# Side-chain substitutions in a minibinder against phosphinothricin acetyltransferase

A phenylalanine in a short helix, with alanines and prolines around it and a pair of lysines to one side, marks this site on bacterial phosphinothricin acetyltransferase. Every structure and every effect on binding described here is a computational prediction, not a measurement.

Target sequence: MDLLIRPFKPKDYPEVAKIYQAGIDTQIATFETEAPAFAAWDLRFCKACRLVAEVDHKVAGWAALSLVSKREVYRGVAEVTVYVAPQHQNKRIGFQLLDALIQASEQAGFWTLTAHIFPQNKASIHVHQKLGFKLLGVHDKIAQRNGKWQDNALLERRSTKIL

Starting 80-residue binder: GREVTLEDMIRGWEKGYKPQGYTLEQFVKAVVDFYESWVRSAKEEYENGEISKEELEEQLRLAYEEYLLQLQLLFLYPLR

Structure prediction before any mutation:
């Protein structure tokens, strides 16, 4: 298995959208019901630190950052998003993407990363914790979708290199 | 078939994306920049010897097809 993690290119978006939709369909990764049009995706995620994972020359996963706040004092704080294609259910790919995203984020000047993860997504929480995120807490019944309440776990990683 | 007009895009926008806080100008710029960036990247790869002429022509076709799809999504999003 040839795993390559590289910057996102425009030609990747059709496959990025498919991977995003597959994650949405699991109903354990996000509140969204469908993957966004490219324009919405492009506006949500920072231009910096857009990564894809290739397995055998095909996009198998993606990772990106979104700003937590437009306020200047929080410019170094971003939320991470990572998705891996279902046929590549290898914890290593998600781990490698998040690890590369952390390194890219520090090079780009982000001093704090956050993650919002449904508590039942224990695999995702485990991967983040292995890479230095700590669980700050769980937001009890903070969201409602289709009449059902949803908890949300908040994880955070403070860079040790941007002091 | 009839070309997608600016007025068509505005109608789809007002039903689908405007309530979510996006501006039409942001979406139009993003779609155009996406297409142009894909075309530029493919041409650079060809000039650098990374892809063949046949692969370049395929990438240009795919970029245009995706551009048209992304324009359609501005109108069809409210119907999904």
């Amino acid at each position: 298995m040839d795993l390559l993690i590289r910057p996102f290119k425009p030609k990747d978006y059709p496959e990025v959208a498919k991977i995003y939709q597959a994650g949405i369909d699991t109903q354990i990764a996000t509140f969204e019901t469908e993957a966004p049009a490219f324009a919405a995706w492009d506006l949500r995620f920072c231009k910096a630190c857009r990564l894809v994972a290739e397995v055998d020359h095909k996009v198998a996963g993606w990772a990106a950052l979104s700003l937590v706040s437009k306020r200047e004092v929080y410019r170094g704080v971003a939320e991470v998003t990572v998705y891996v294609a279902p046929q590549h259910q290898n914890k290593r790919i998600g781990f490698q993407l998040l690890d590369a995203l952390i390194q890219a984020s520090e090079q780009a000047g982000f001093w704090t990363l956050t993650a919002h993860i449904f508590p039942q997504n224990k695999a995702s929480i485990h991967v983040h914790q292995k890479l230095g995120f700590k669980l700050l807490g769980v937001h009890d019944k903070i969201a409602q979708r289709n009449g059902k309440w949803q908890d949300n776990a908040l994880l955070e990683r403070r860079s040790t290199k941007i002091l | 078939g009839r070309e997608v007009t600016l007025e068509d895009m505005i109608r789809g926008w007002e039903k689908g994306y405007k309530p979510q806080g996006y501006t039409l100008e942001q979406f139009v710029k993003a779609v155009v920049d996406f297409y142009e960036s894909w075309v530029r990247s493919a041409k650079e790869e060809y000039e650098n010897g990374e892809i063949s002429k046949e692969e370049l022509e395929e990438q240009l076709r795919l970029a245009y097809e995706e551009y048209l799809l992304q324009l359609q999504l501005l109108f069809l999003y409210p119907l999904r």

The binder's second helix lays Phe27 and Ala30 near target Ala39, and Phe34 and Trp38 near target Pro10. Its third helix brings Gln70 to the site's central phenylalanine, target Phe38. Each variant is built on and compared with the reference, meaning the best design so far.

## 1. Tryptophan in place of Gln70, arginine in place of Tyr77

This variant is predicted to bind the target less avidly than the reference. Both positions lie in the third helix, where Gln70 rests against target Phe38 and hydrogen-bonds to its backbone, while Tyr77 only grazes target Glu34. Tryptophan may be too bulky to preserve that bond, but the variant cannot be placed reliably, and neither substitution is tested alone.

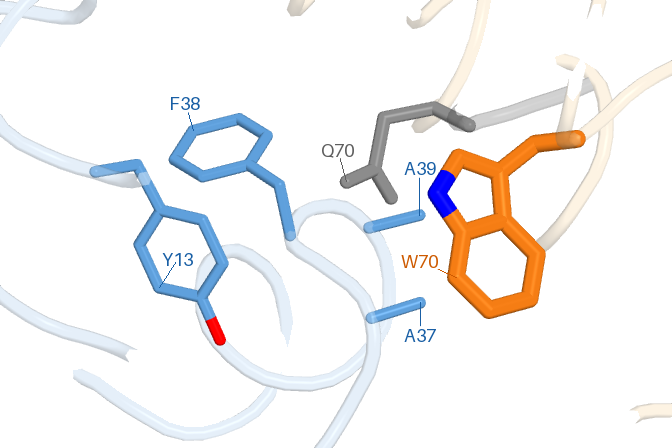
Tryptophan (orange) in place of Gln70 (gray), with target Tyr13, Ala37, Phe38 and Ala39 in blue. These views use one predicted model apiece and draw its polar contacts as dashes; the text follows the consensus of the predictions, so the two can differ.

## 2. Tyrosine in place of Phe34, serine in place of Trp38

If the binder is given these substitutions, it is expected to bind far worse. In the reference, Phe34 lies against target Pro10, Tyr13 and Phe38, and Trp38 covers target Pro10, Lys11 and Pro14. The variant has no dependable bound structure. Aromatic rings pack well against prolines, so removing one ring and adding a hydroxyl to the other could each be costly.

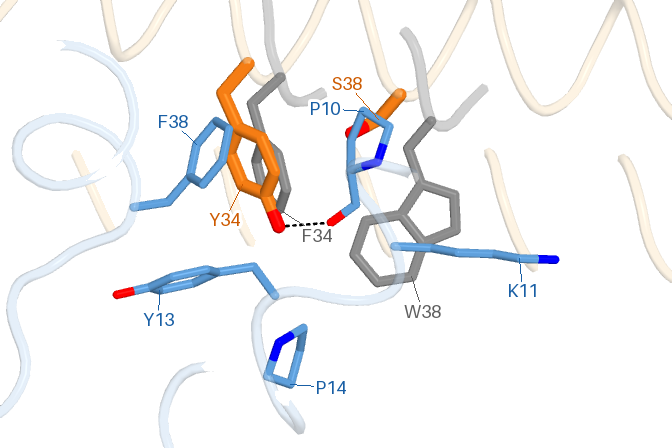
Tyrosine in place of Phe34 and serine in place of Trp38, with target Pro10, Lys11, Tyr13, Pro14 and Phe38.

## 3. Aspartate in place of Ser41, arginine in place of Tyr77

Predicted affinity for this pair is greatly improved, and the variant becomes the reference. Ser41, in the second helix, has no consistent contact, whereas Asp41 brushes target Lys9 and Pro10. Arg77, like the tyrosine, just reaches target Glu34, and binder Tyr17 gains a hydrogen bond to the backbone of target Ala37. Each new charge sits near an opposite one, which may help, although such light contacts hardly explain so large a gain.

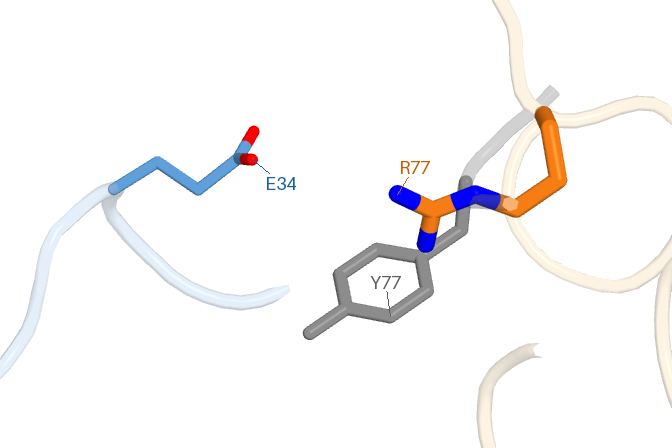
Arginine in place of Tyr77, with target Glu34.

## 4. Valine in place of Phe34

The complex with the Val34 binder is predicted to be looser than with the reference. Valine keeps target Phe38 and picks up target Asp42, but no longer reaches the target's Pro10 and Tyr13. Some packing appears elsewhere, yet binder Tyr17 and Gln70 lose their backbone hydrogen bonds and binder Glu66 leaves target Pro14. A short, branched side chain apparently cannot span the surface that the ring covers.

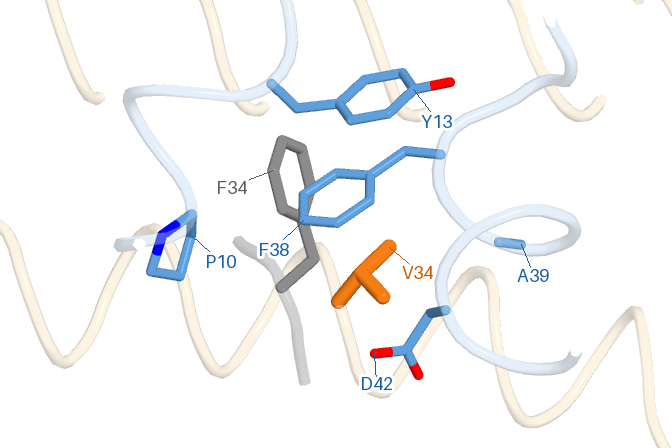
Valine in place of Phe34, with target Pro10, Tyr13, Phe38 and Asp42.

## 5. Valine in place of Phe27, arginine in place of Trp38

Given these substitutions, binding is expected to be greatly diminished. Phe27 lies across target Ala39, Ala40 and Leu43, while valine only skims Ala39 and Leu43. Arg38 retains target Pro10 and Lys11 but gives up Pro14, and brings positive charge to that lysine, a plausible liability. Binder Tyr17 loses its hydrogen bond, and new contacts from binder Pro19, Tyr22 and Ser37 do not compensate.

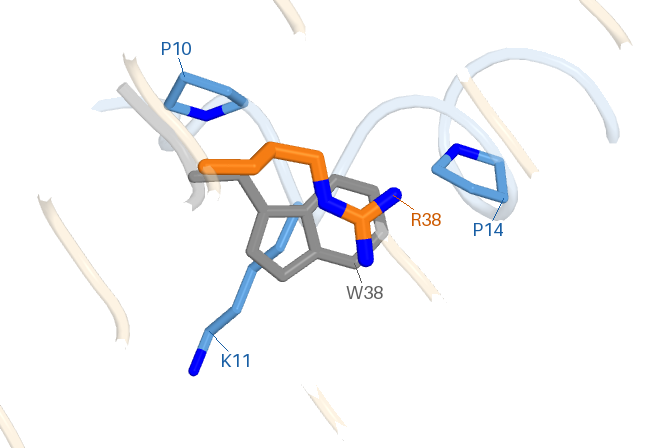
Arginine in place of Trp38, with target Pro10, Lys11 and Pro14.

## 6. Serine in place of Ala30, valine in place of Leu74

This variant is predicted to bind less avidly than the reference. Ala30 sits against target Ala39 and Asp42, which the serine meets only lightly. In the third helix, position 74 trades a marginal contact with target Ala39 for one with target Ala37. Binder Tyr17 loses its hydrogen bond and binder Phe27 leaves target Ala40, suggesting a poorer fit that either substitution could cause.

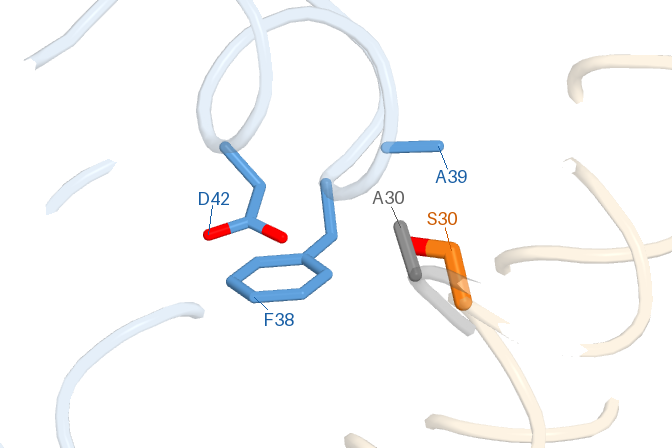
Serine in place of Ala30, with target Phe38, Ala39 and Asp42.

## 7. Arginine in place of Phe34

With arginine at position 34, the binder is expected to bind far worse. No trustworthy arrangement of the complex emerges. The phenyl ring's partners, target Pro10, Tyr13 and Phe38, form a largely nonpolar surface, which presumably offers little in return for stripping water from a charged group.

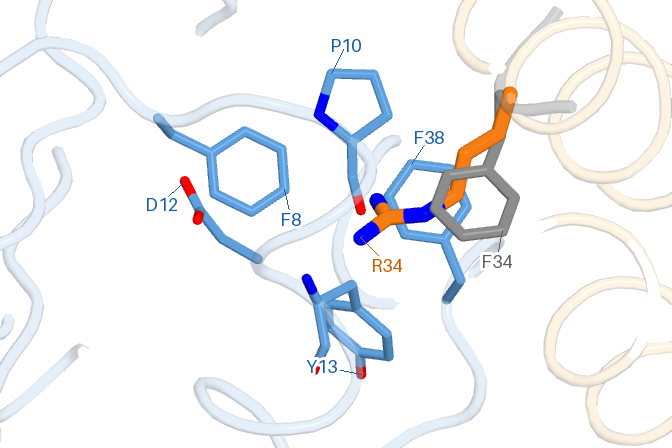
Arginine in place of Phe34, laid onto the reference pose, with target Pro10, Tyr13 and Phe38.

## 8. Isoleucine in place of Phe27, aspartate in place of Trp38

Predicted affinity for this pair is severely compromised, and the binder's position becomes uncertain. Isoleucine remains a hydrophobic partner for target Ala39, Ala40 and Leu43, though it differs in shape. Aspartate could complement target Lys11, but has no broad face for the target's Pro10 and Pro14. That looks the harsher change, although the pair does not isolate it.

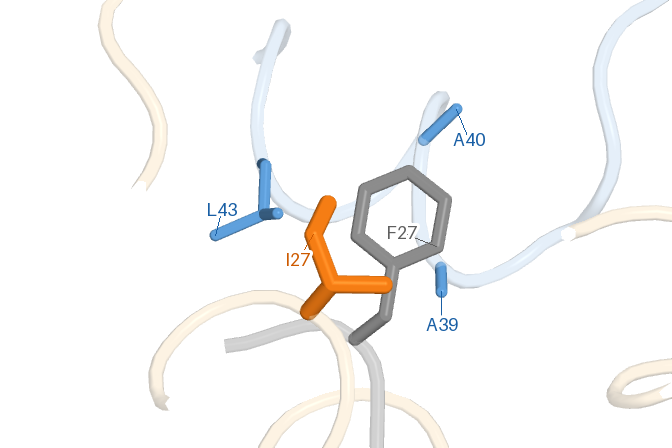
Isoleucine in place of Phe27, with target Ala39, Ala40 and Leu43.

## 9. Histidine in place of Arg77, serine in place of Arg80

The complex bearing these substitutions is predicted to be about as tight as with the reference, which is retained. Arg80, at the binder's C terminus, forms a salt bridge with target Glu34, and Arg77 grazes the same residue. Neither replacement keeps a consistent contact, so the bridge seems dispensable, perhaps because water screens it. This also hints that Asp41 matters more than Arg77 in variant 3.

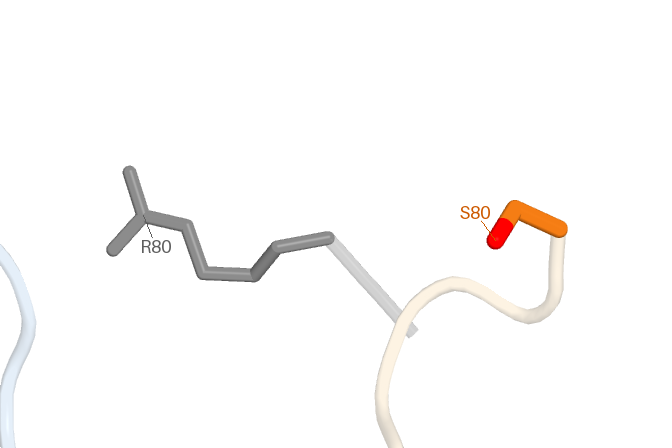
Serine in place of Arg80, with the reference binder laid onto the new pose and no target residue near enough to draw.

## 10. Arginine in place of Glu45

Given this charge reversal, much weaker binding is expected. Glu45, toward the end of the second helix, lies just within reach of target Lys9 and Lys11. Arginine puts a like charge close to target Lys11, and binder Tyr17 loses its hydrogen bond. Repulsion is the natural reading: even a lightly touching position can be sensitive to charge.

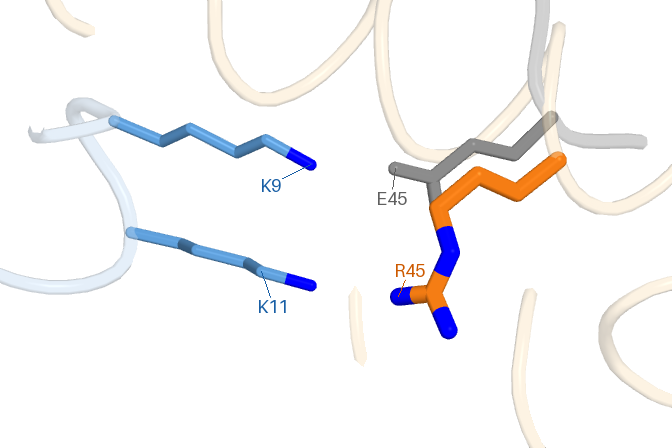
Arginine in place of Glu45, with target Lys9 and Lys11.

## 11. Arginine in place of Trp38

The Arg38 variant is predicted to bind far less avidly than the reference, and its docking is unresolved. Here the substitution stands alone, so it could by itself account for variant 5. The probable cost is the loss of the indole over target Pro10, Lys11 and Pro14, compounded by a positive charge beside the lysine.

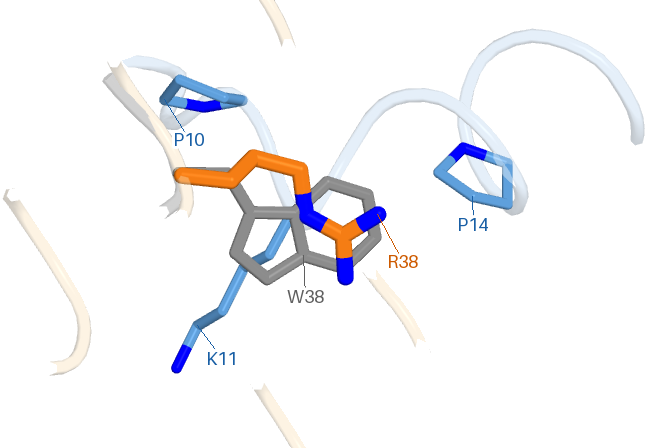
Arginine in place of Trp38, laid onto the reference pose, with target Pro10, Lys11 and Pro14.

## 12. Valine in place of Phe27, serine in place of Ala30

If the binder receives both substitutions, it is predicted to bind better, and this becomes the reference. Val27 surrenders most of the ring's packing, but Ser30 stays against target Ala39 and Asp42 and now hydrogen-bonds to the aspartate. Binder Tyr22 bonds to the backbone of target Leu43, and binder Leu74 settles onto target Ala37 and Ala39, although binder Tyr17 loses its bond.

Each substitution has already appeared, with a different partner, in a variant predicted to be weaker. Perhaps the smaller residue at 27 lets the helix seat itself so that the serine hydroxyl reaches the carboxylate.

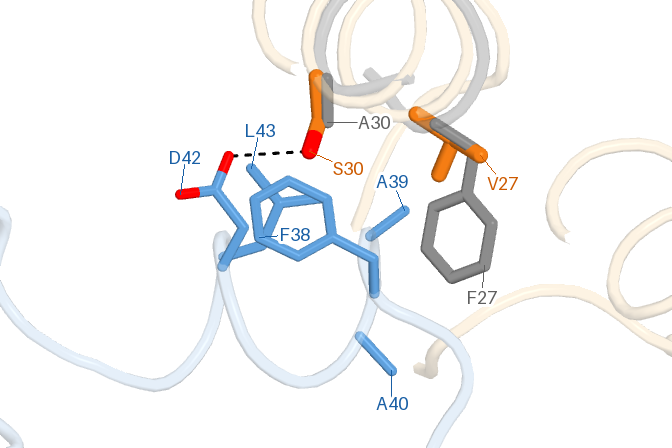
Serine in place of Ala30 and valine in place of Phe27, with target Ala39, Ala40, Asp42 and Leu43.

## 13. Leucine in place of both Gln26 and Ser37

Computed affinity for the double leucine variant is sharply reduced. Both positions are in the second helix. Leu26 contacts target Leu43 as the glutamine does, and Leu37 meets target Pro10 more fully than the serine, while binder Leu74 loses target Ala37. These modest changes do not explain so large a drop.

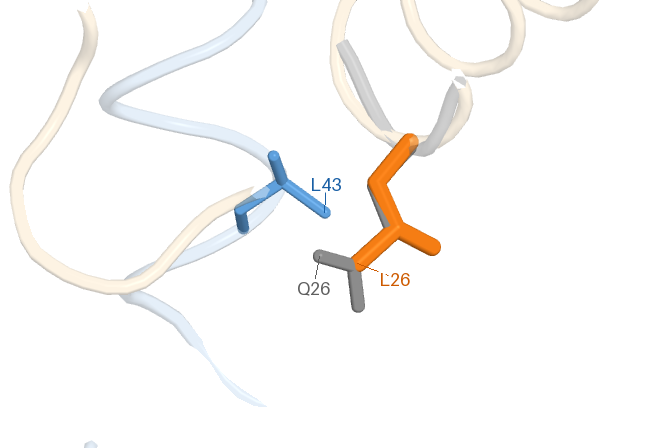
Leucine in place of Gln26, with target Leu43.

## 14. Glutamate in place of Gln26, isoleucine in place of Glu57

This complex is expected to be about as tight as with the reference, and neither substitution is carried forward. Glutamate has nearly the shape of glutamine and still leans on target Leu43. Position 57, in the third helix, makes no lasting contact with either side chain. Binder Leu73 gains packing against target Ala37, without evident benefit.

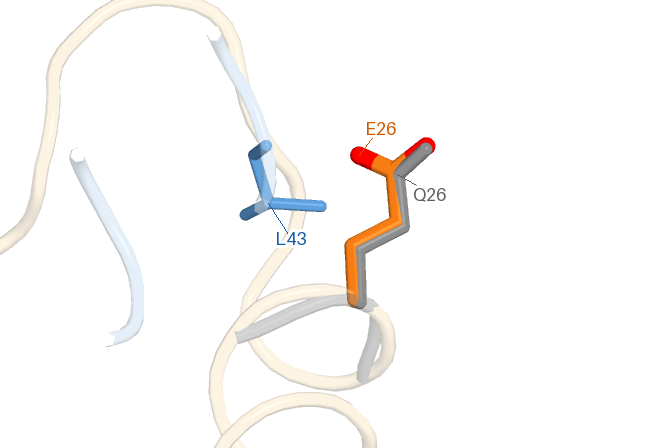
Glutamate in place of Gln26, with target Leu43.

## 15. Tyrosine in place of both Val31 and Arg80

Given these two tyrosines, binding is expected to fall steeply. In the reference, Val31 on the second helix just meets target Ala39, and Arg80 now only brushes target Thr33 and Glu34. The variant yields no reliable complex. Since Arg80 appears expendable in variant 9, crowding at position 31 is a reasonable suspicion, but the terminal tyrosine cannot be cleared.

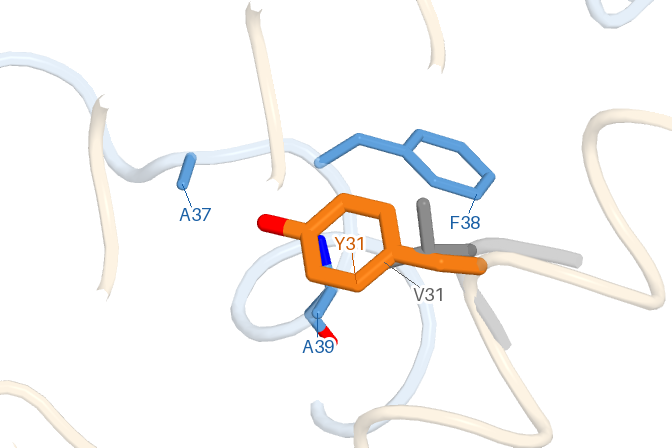
Tyrosine in place of Val31, with target Ala37, Phe38 and Ala39.

## 16. Glutamine in place of Gly21, glutamate in place of Trp38

This variant is predicted to bind far less avidly than the reference, with no well-defined placement. Gly21 sits in a binder loop, in glancing contact with target Lys70, and glutamine might strain the turn. Glutamate again removes the indole from target Pro10, Lys11 and Pro14, and the result fits the other variants that lack it.

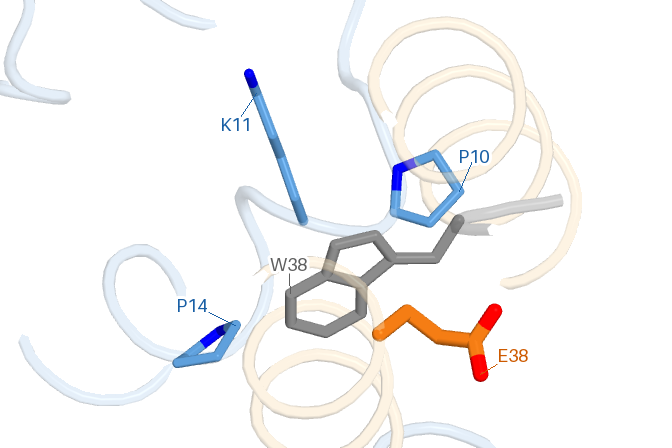
Glutamate in place of Trp38, laid onto the reference pose, with target Pro10, Lys11 and Pro14.

## 17. Threonine in place of Leu74

With threonine at position 74, the binder is expected to bind far better, making this the reference. Leucine presses against target Ala37 and Ala39, whereas threonine only skims them. The gains lie elsewhere: binder Tyr17, in the first helix, comes onto target Ala39 and Ala40, and binder Leu73 onto target Ala37, while binder Gln26 leaves target Leu43.

A smaller side chain may let these neighbours close in. Similarly sized valine appears in the disfavored variant 6, however, so the hydroxyl or the accompanying residues may also matter.

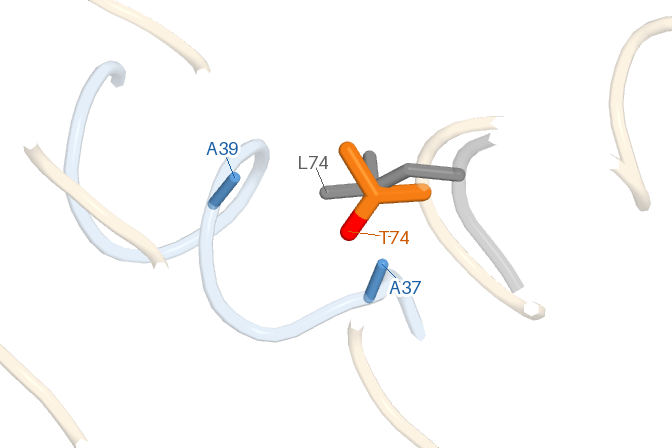
Threonine in place of Leu74, with target Ala37 and Ala39.

## 18. Arginine in place of Glu66, tyrosine in place of Arg80

Predicted affinity for this pair is heavily compromised, and the bound geometry is uncertain. In the reference, Glu66 in the third helix lies against target Pro14, and Arg80 again forms its salt bridge with target Glu34. Arg66 adds positive charge on the lysine-bearing side of the site, which may be unfavorable. Tyrosine cannot form the bridge and also features in variant 15, so the cause remains open.

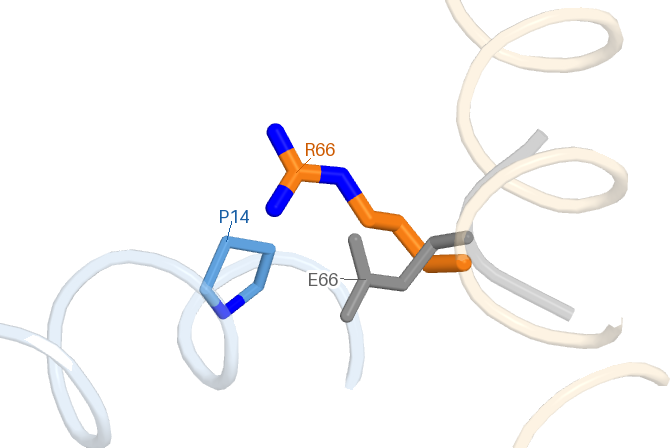
Arginine in place of Glu66, laid onto the reference pose, with target Pro14.

## The final design and what the target wants

The best design is variant 17, predicted to bind far better than the start. It carries Val27, Ser30, Asp41, Thr74 and Arg77.

Final sequence: GREVTLEDMIRGWEKGYKPQGYTLEQVVKSVVDFYESWVRDAKEEYENGEISKEELEEQLRLAYEEYLLQLQLTFLRPLR

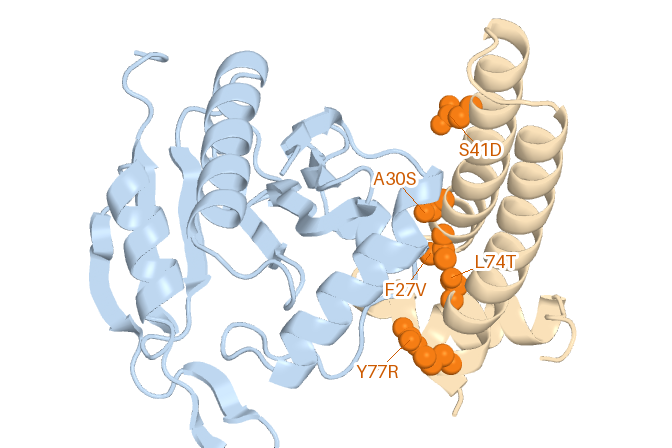
The final complex, with the target pale blue, the binder pale orange and the side chains that differ from the start as orange spheres.

The predictions favor an aromatic core on the binder's second helix: Phe34 against target Pro10, Tyr13 and Phe38, and Trp38 over target Pro10, Lys11 and Pro14. Every variant that replaces either ring fares worse. Binder Gln70, bonded to the backbone of target Phe38, and binder Glu66 also look worth keeping, though each is changed only within a pair.

Around target Ala37, Ala39 and Asp42, the predictions favor smaller side chains: valine at 27 together with a hydrogen-bonding serine at 30, and threonine at 74. These seem to let binder Tyr17, Tyr22 and Leu73 engage the target.

Near target Lys9 and Lys11, the favored designs carry acidic residues at 41 and 45. Binder Arg77 and Arg80 both form salt bridges with target Glu34 in the final complex, although an earlier reference tolerates their loss. The clearest things to avoid are arginine at binder positions 34, 38 or 45 and valine at 34. The paired leucines at 26 and 37 and the paired tyrosines at 31 and 80 are also disfavored, so extra hydrophobic bulk is no assurance of better predicted binding.